The target is a nucleotidyltransferase domain-containing protein from Cohnella: MGTQVDFLVERCKAFAVILFGSAVKGQLRVDSDVDIAFLAHGQMSAYDRFMEAQRLSDLLKRDADLIDFSETSTVMQAQIVTTGKLLYDSEPSNRQKAFMVALKSYALLNEERAEIVKAFEKGPGG

The starting design is an 83-residue minibinder: QERREEMQERREEMIEQFAENFDGFDGEEAFNTFLSIARLLKGQEGPAEIFRRILRMLGVSEEVVDFFAELVENPDIDIDLLQ

Co-folded model of the target and the binder:
Amino acid sequence: MGTQVDFLVERCKAFAVILFGSAVKGQLRVDSDVDIAFLAHGQMSAYDRFMEAQRLSDLLKRDADLIDFSETSTVMQAQIVTTGKLLYDSEPSNRQKAFMVALKSYALLNEERAEIVKAFEKGPGG
Amino acid sequence: QERREEMQERREEMIEQFAENFDGFDGEEAFNTFLSIARLLKGQEGPAEIFRRILRMLGVSEEVVDFFAELVENPDIDIDLLQ
């Protein structure tokens, strides 16, 4: 538990770490991946994040997927917020703001999709 | 009609509490965001525990947590009256 947090704080400068996916359900299967999201103030290239994910996988002795919360899709952000387990939080105010922005974006996305679907269903009719 | 007025009073109370919790956010925007999410959750699995967890992670008061959990749990509450 502390091992993956310490890794992300030191190597990714994370101020928040969220576990999500199948690991959150407490289901530790031999072939299960570990999905970890983090928040940090700086940016890390996709290549560097991939390399850090490989180092983390070696540390945990199972495949780990490492996600920068600020750079992933609105849908993925909402999934992390709604299903994730917060493992580390050194900046609660900044984390809460990031989570709120993600939820606001997700709510707007779903409102736009609903309007598009209604428009298609009503079509010209003719 | 009388119920709509009661729900609007509850809306105003919750907006005020959001404004106290999120200095950088409009309380009405925060309320409307969670109202939209409650609509999405109400049509799915028993989601009140999930909503309580989310709201607590955001640091809002237990009164706000209970309010939104009830919106999702109680089929007799018409969320559209809070619009």

The site is mostly helical. It takes in the target's Arg95 through Asn110, along with a neighbouring stretch from Val81 to Leu86, and the binder meets it with a loop and its second and third helices. Nothing here is measured in a lab: both the structures and the effects of each change are computed. Each mutant is compared with its parent, the best design up to that point.

We begin with Phe25→Leu in the binder's loop, where the ring rests against the target's Lys97 and Met100. On this prediction, the change would weaken binding. The mutant has no reliable placement on the target, perhaps because leucine cannot reproduce the ring's broad, flat surface.

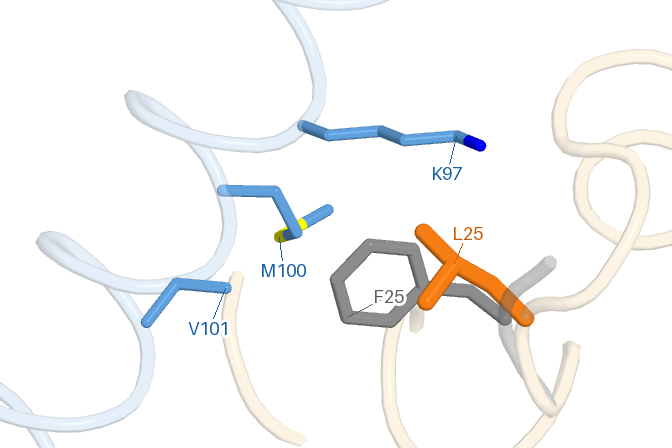
Phe25→Leu overlaid on the parent's pose near Lys97, Met100 and Val101, with the old side chain gray, the new one orange and target residues blue. Dashes in these pictures mark polar contacts in a single prediction; the text goes by what most predictions agree on, which may be fewer bonds.

Leu40→Gly removes a side chain in the binder's second helix that touches the target's Asn110. As a result, affinity is predicted to drop. The pose becomes uncertain; glycine offers no side-chain contact and may also loosen the helix.

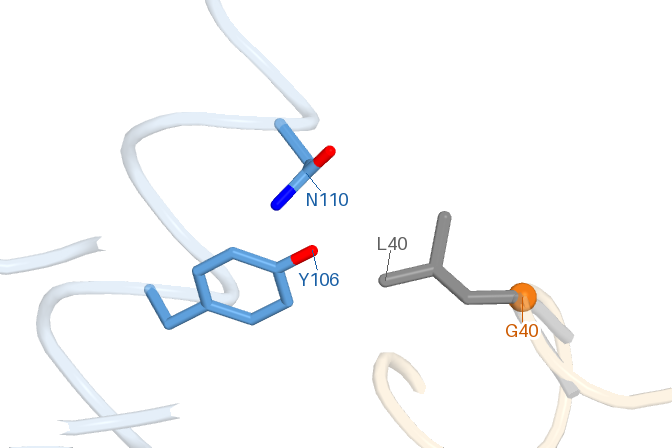
Leu40→Gly overlaid on the parent's pose, beside the target's Tyr106 and Asn110.

Phe25→Trp enlarges the binder's ring beside the target's Lys97 and Met100. This mutant should, by prediction, bind less tightly than the parent. Again no clear pose emerges. With both leucine and tryptophan falling short, the spot seems to suit phenylalanine's particular shape.

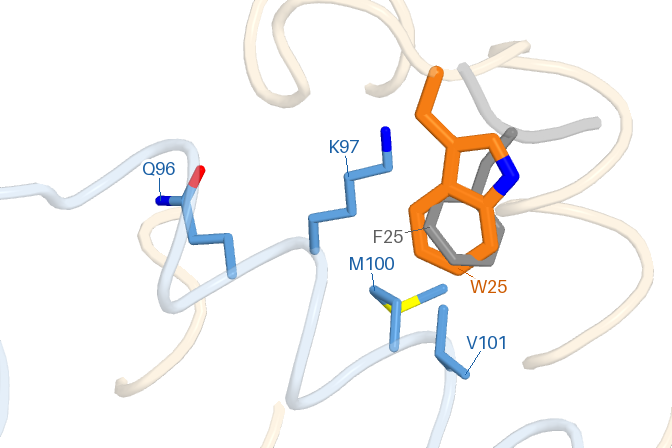
Phe25→Trp with the target's Gln96, Lys97, Met100 and Val101.

Ala30→Val alters a second-helix residue that only grazes the target's Met100. The prediction is stronger binding, and the mutant becomes the parent. Valine sits properly against Met100, probably filling a small hydrophobic gap. The binder's Phe22 also gains contact with the target's Gln96, while its Phe34 lets go of Leu103.

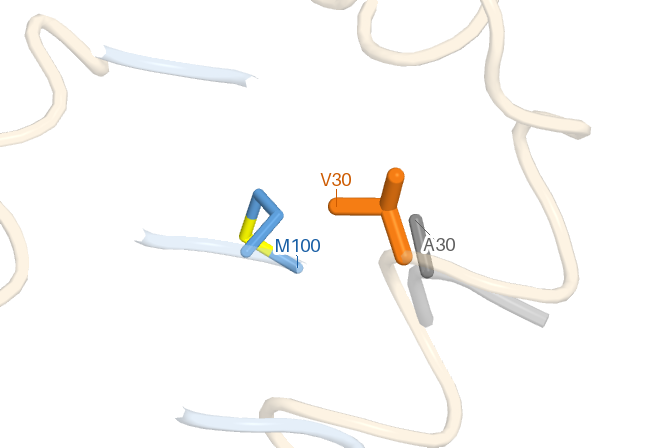
Ala30→Val next to the target's Met100.

In the binder's third helix, Arg53→Leu replaces a residue that touches the target's Thr83 and hydrogen-bonds to the backbone of Thr82 and Gly84. Predicted affinity falls. Leucine lies against Thr82, but its side chain cannot make hydrogen bonds, which likely matters beside this exposed backbone.

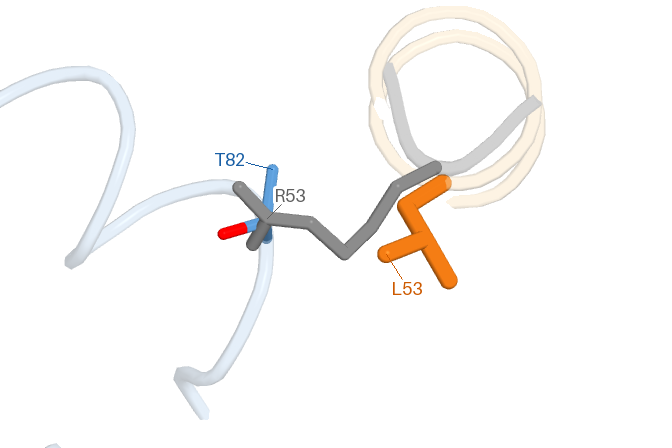
Arg53→Leu by the target's Thr82, with the parent overlaid on the new pose.

Phe22→Ala trims a binder loop residue that leans on the target's Gln96 and Met100. The mutant is expected to bind far less tightly than the parent. It cannot be placed with confidence, suggesting that the ring anchors the loop.

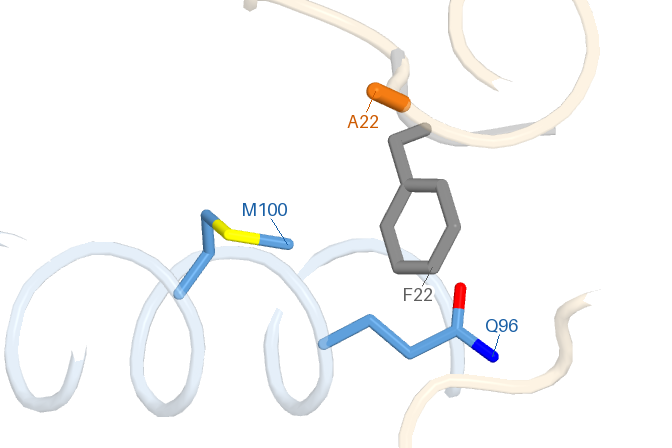
Phe22→Ala with the target's Gln96 and Met100.

Ile54→Met changes a third-helix residue in contact with the target's Thr82. On this prediction, binding would strengthen, so the change is kept. Methionine retains Thr82 and adds Val81 and Leu103, its long, flexible chain apparently reaching hydrophobic surface that isoleucine misses. The binder's Ile37 also picks up the target's Tyr106, though Arg53 loses its bond to Thr82.

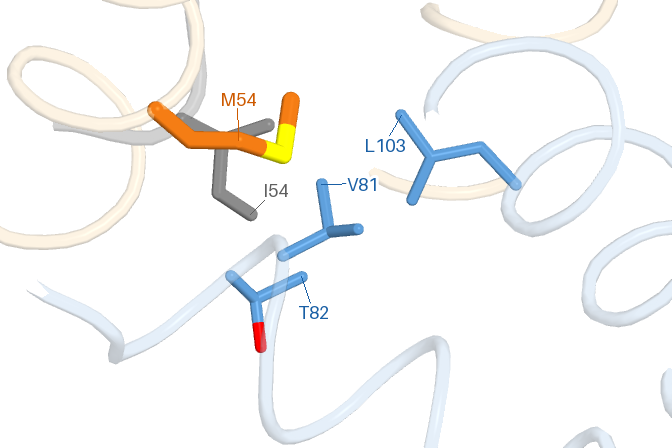
Ile54→Met among the target's Val81, Thr82 and Leu103.

Asn21→Glu puts a charge in the binder's first helix, where asparagine just brushes the target's Gln96. Some affinity is lost in the prediction. Glutamate is equally peripheral, and the contacts offer no clear explanation.

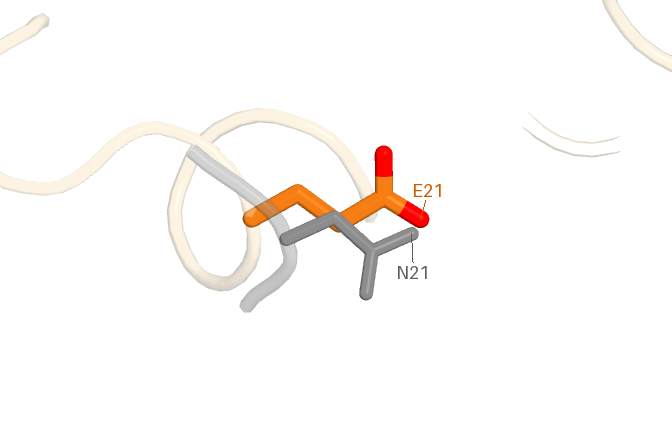
Asn21→Glu, with no target residue close enough to draw.

Asn21→Val makes the same binder position, at the fringe of the target's Gln96, hydrophobic. This mutant is predicted to bind much less tightly than the parent. The contact is as faint as before, so the cause may lie within the binder, where a branched residue could disturb the end of the helix.

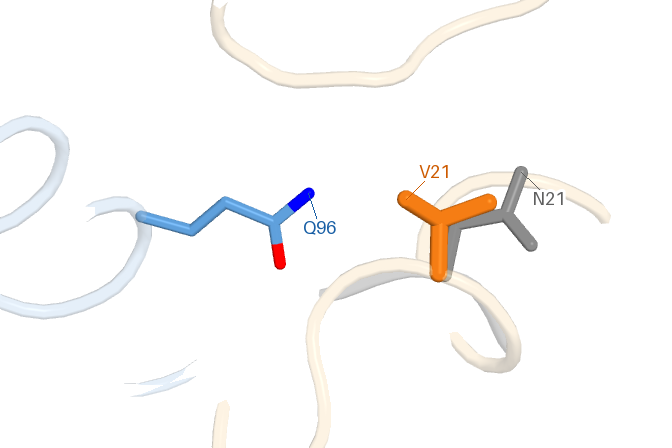
Asn21→Val near the target's Gln96.

Leu41→Arg swaps a second-helix residue that has no lasting contact with the target. The change would make binding stronger on this prediction, and it is carried forward. Arginine makes no steady contact either, so any benefit is probably indirect. The binder's Phe25 gains the target's Lys104, Ile37 gains Leu103 and Arg53 recovers its bond to Thr82, while Met54 slips off Val81.

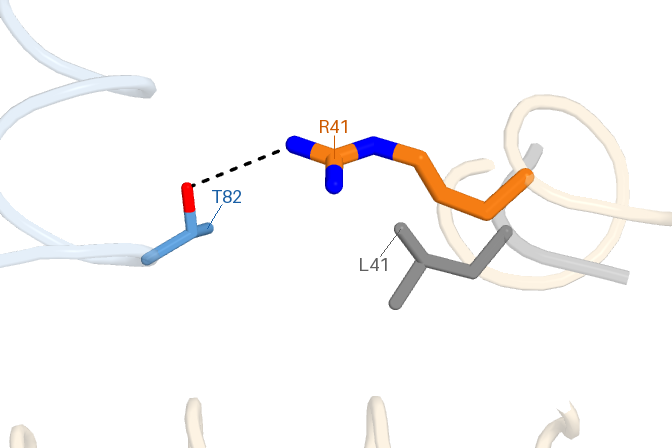
Leu41→Arg with the target's Thr82.

The next mutant combines Phe22→Trp, Ile37→Phe, Met57→Glu and Leu58→Tyr. In the parent, Phe22 touches the target's Gln96, and Ile37 its Leu103 and Tyr106. Met57 nestles among the target's Ile18, Val81, Gly84 and Phe99, with a backbone bond to Arg95, while Leu58 covers Phe99 and Met100 and bonds to Gln96. Predicted affinity drops sharply. Trp22 shifts to Met100, Phe37 adds Thr82, Glu57 forms a salt bridge with Arg95, and Tyr58 lies against Gln96 and Met100. Neither 57 nor 58 now covers Phe99, a plausible cost, though no single change can be blamed.

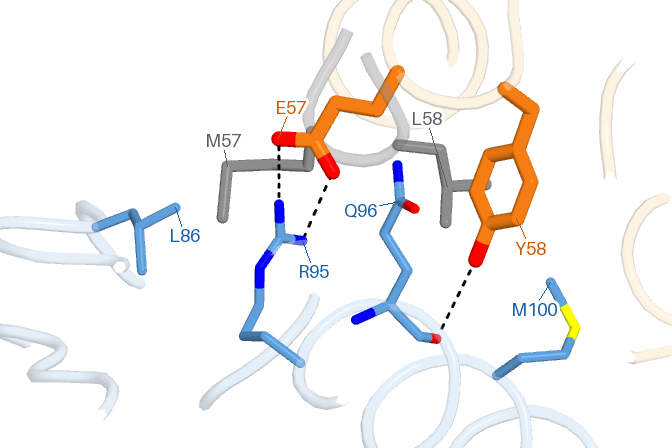
Met57→Glu and Leu58→Tyr near the target's Leu86, Arg95, Gln96 and Met100, with the parent overlaid on the new pose.

Thr33→Val, Leu40→Thr, Met54→Gln and Met57→Ser also come as a set. The binder's Thr33 meets the target's Leu103 and Lys104, Leu40 meets Tyr106 and Asn110, Met54 meets Thr82 and Leu103, and Met57 occupies its hollow by Phe99. The mutant should bind far less tightly than the parent, according to the prediction. It has no dependable pose. Trading both methionines for polar residues may strip away too much hydrophobic contact, but the changes cannot be separated.

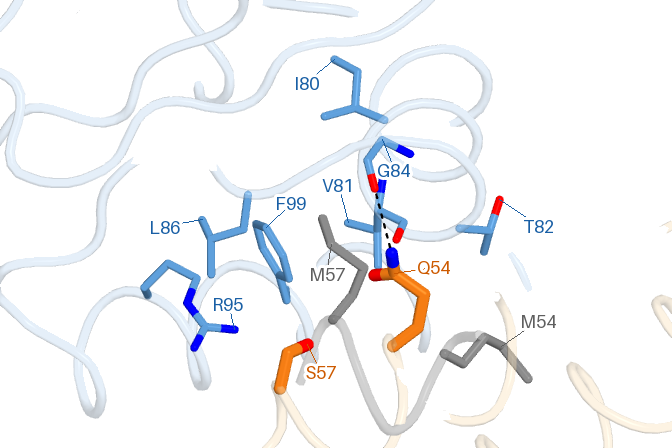
Met57→Ser and Met54→Gln with target residues including Val81, Thr82, Leu86 and Phe99.

Another mutant carries Phe18→Leu, Asn21→Gln, Phe34→Leu and Leu40→Glu. The binder's Phe18 has no regular target contact, Asn21 skims the target's Gln96, Phe34 rests on Met100, and Leu40 on Tyr106 and Asn110. On this prediction, binding would be stronger, and all four changes pass to the new parent. Glu40 hydrogen-bonds to Tyr106 and Asn110 while still lying against the tyrosine. Leu18 stays clear, Gln21 remains marginal, and Leu34 only brushes Met100 and Leu103. Matching polar partners with glutamate is an appealing explanation, but that change is not tested alone.

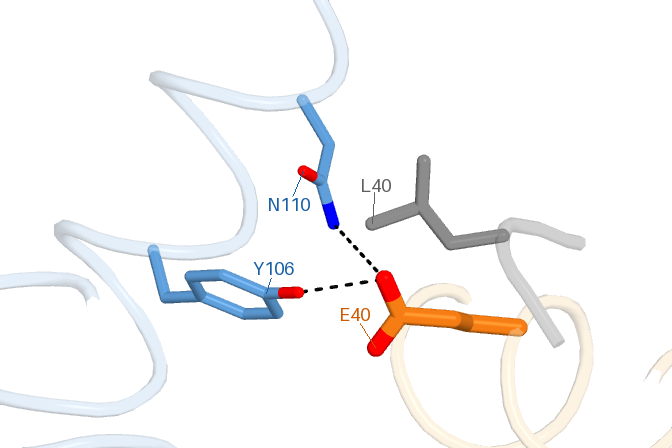
Leu40→Glu with the target's Tyr106 and Asn110.

Val30→Tyr enlarges the binder residue tucked against the target's Met100. The result is a large loss of predicted affinity. Tyrosine keeps that contact and bonds to Met100's backbone, but the binder's Phe22 parts from Gln96 and its Glu29 no longer lies against Lys104. The gap probably has room for valine but not for a ring.

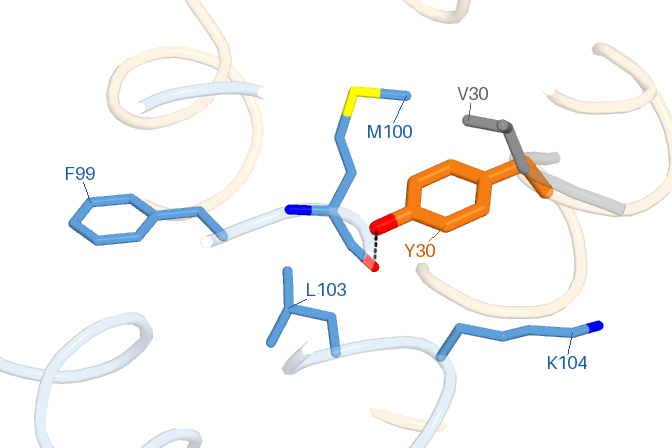
Val30→Tyr among the target's Phe99, Met100, Leu103 and Lys104.

Met57→Phe changes the binder residue now surrounded by the target's Val81, Gly84, Lys85, Leu86 and Phe99. The mutant is expected to bind much less tightly than the parent. The backbone bond to Arg95 survives, but the ring reaches only Leu86, and the binder's Ile37 loses Leu103. A rigid ring seemingly cannot settle into the hollow as methionine does.

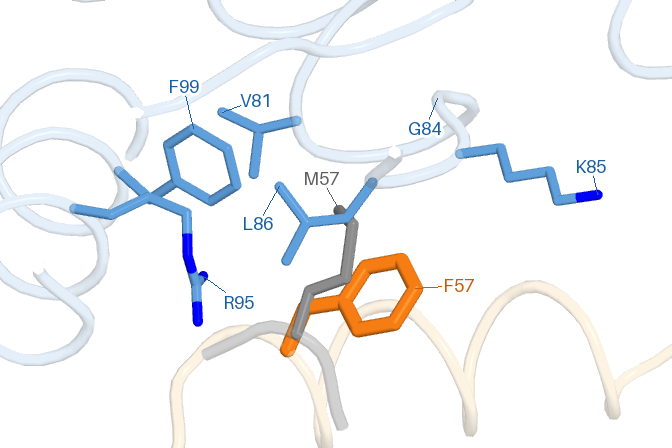
Met57→Phe with the target's Val81, Gly84, Lys85, Leu86, Arg95 and Phe99.

Next come Thr33→Val, Arg39→Lys, Arg53→Gln and Met57→Gly together. The binder's Thr33 touches the target's Leu103 and Lys104, Arg39 has no steady partner, Arg53 bonds to the backbone of Thr83 and Gly84, and Met57 fills its hollow. The prediction is weaker binding. Val33 keeps threonine's contacts and Lys39 stays free, while Gln53 loses hold of the target and Gly57 retains only the backbone bond to Arg95. The losses at 53 and 57 are the likeliest causes.

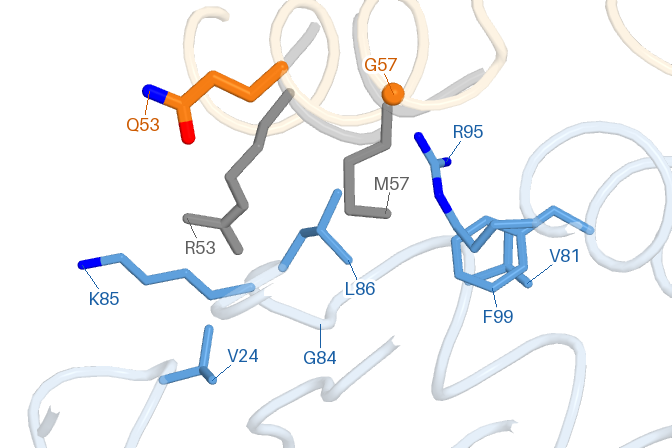
Met57→Gly and Arg53→Gln with target residues including Val81, Gly84, Leu86, Arg95 and Phe99.

Asp23→Glu, Glu29→Tyr, Ser36→Leu and Met54→Tyr form another set. The binder's Asp23 and Ser36 lie at the margins of the target's Lys97 and Ala107 respectively, Glu29 makes a salt bridge with Lys104, and Met54 contacts Val81 and Thr82. Computed affinity falls steeply. No trustworthy pose remains; removing the charge pair or crowding position 54 could each contribute.

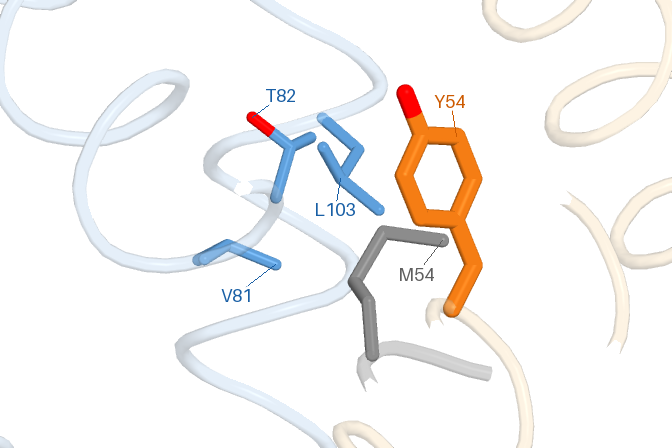
Met54→Tyr with the target's Val81, Thr82 and Leu103.

Phe22→Trp, Ile37→Leu, Met54→Phe and Met57→Arg alter the binder's contacts with, in turn, the target's Gln96 and Met100, Leu103 and Tyr106, Val81 and Thr82, and the hollow by Phe99. This mutant is predicted to bind far less tightly than the parent. Its position on the target is unresolved. Added bulk and a charge in the hollow are possible causes, though neither is isolated.

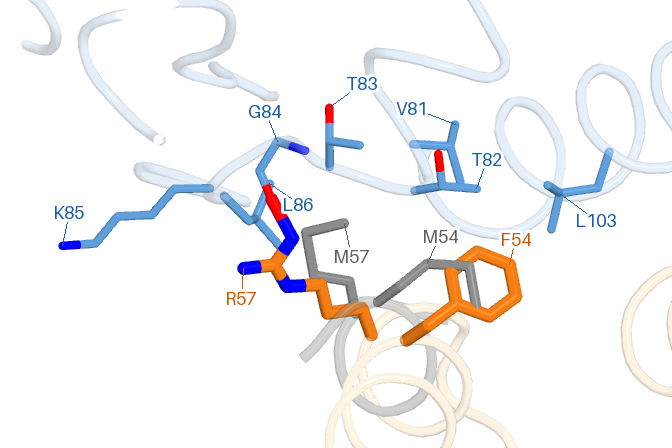
Met57→Arg and Met54→Phe beside the target's Val81 through Leu86 and Leu103.

The best design overall carries Phe18→Leu, Asn21→Gln, Ala30→Val, Phe34→Leu, Leu40→Glu, Leu41→Arg and Ile54→Met. It has a confidently modelled interface and is predicted to bind far better than the start.

Its sequence is: QERREEMQERREEMIEQLAEQFDGFDGEEVFNTLLSIARERKGQEGPAEIFRRMLRMLGVSEEVVDFFAELVENPDIDIDLLQ

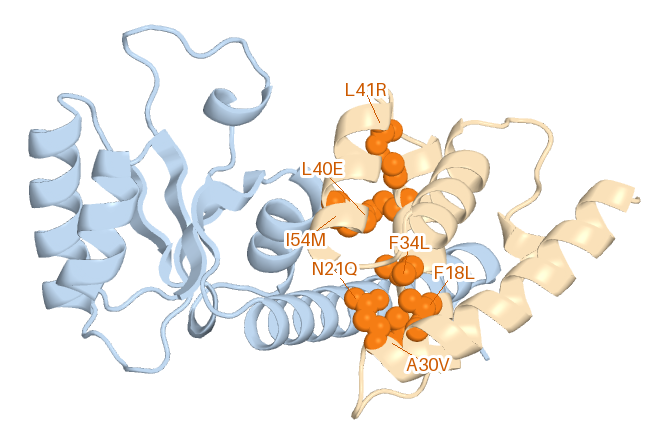
The final complex, with the target pale blue, the binder pale orange and the side chains that differ from the start as orange spheres.

For this target, the predictions favor closely fitted hydrophobic side chains in the middle of the interface. Around the target's Met100, that means phenylalanine at binder positions 22 and 25 and a compact valine at 30. Flexible methionines suit 54, against Val81 and Thr82, and 57, in the hollow by Leu86 and Phe99. Thr33, Ile37 and Leu58 complete the cover over the target's Leu103, though they are only varied in groups.

At the edges, the favored design uses polar partners: Arg53 for the target's backbone at Thr83 and Gly84 and, on less direct evidence, Glu29 for Lys104 and Glu40 for Tyr106 and Asn110. Arginine is preferred to leucine at 41 despite making no steady contact. The predictions argue against tyrosine at 30, phenylalanine at 57, resizing the ring at 25, stripping the side chain from 22 or 40, leucine at 53, and valine or glutamate at 21.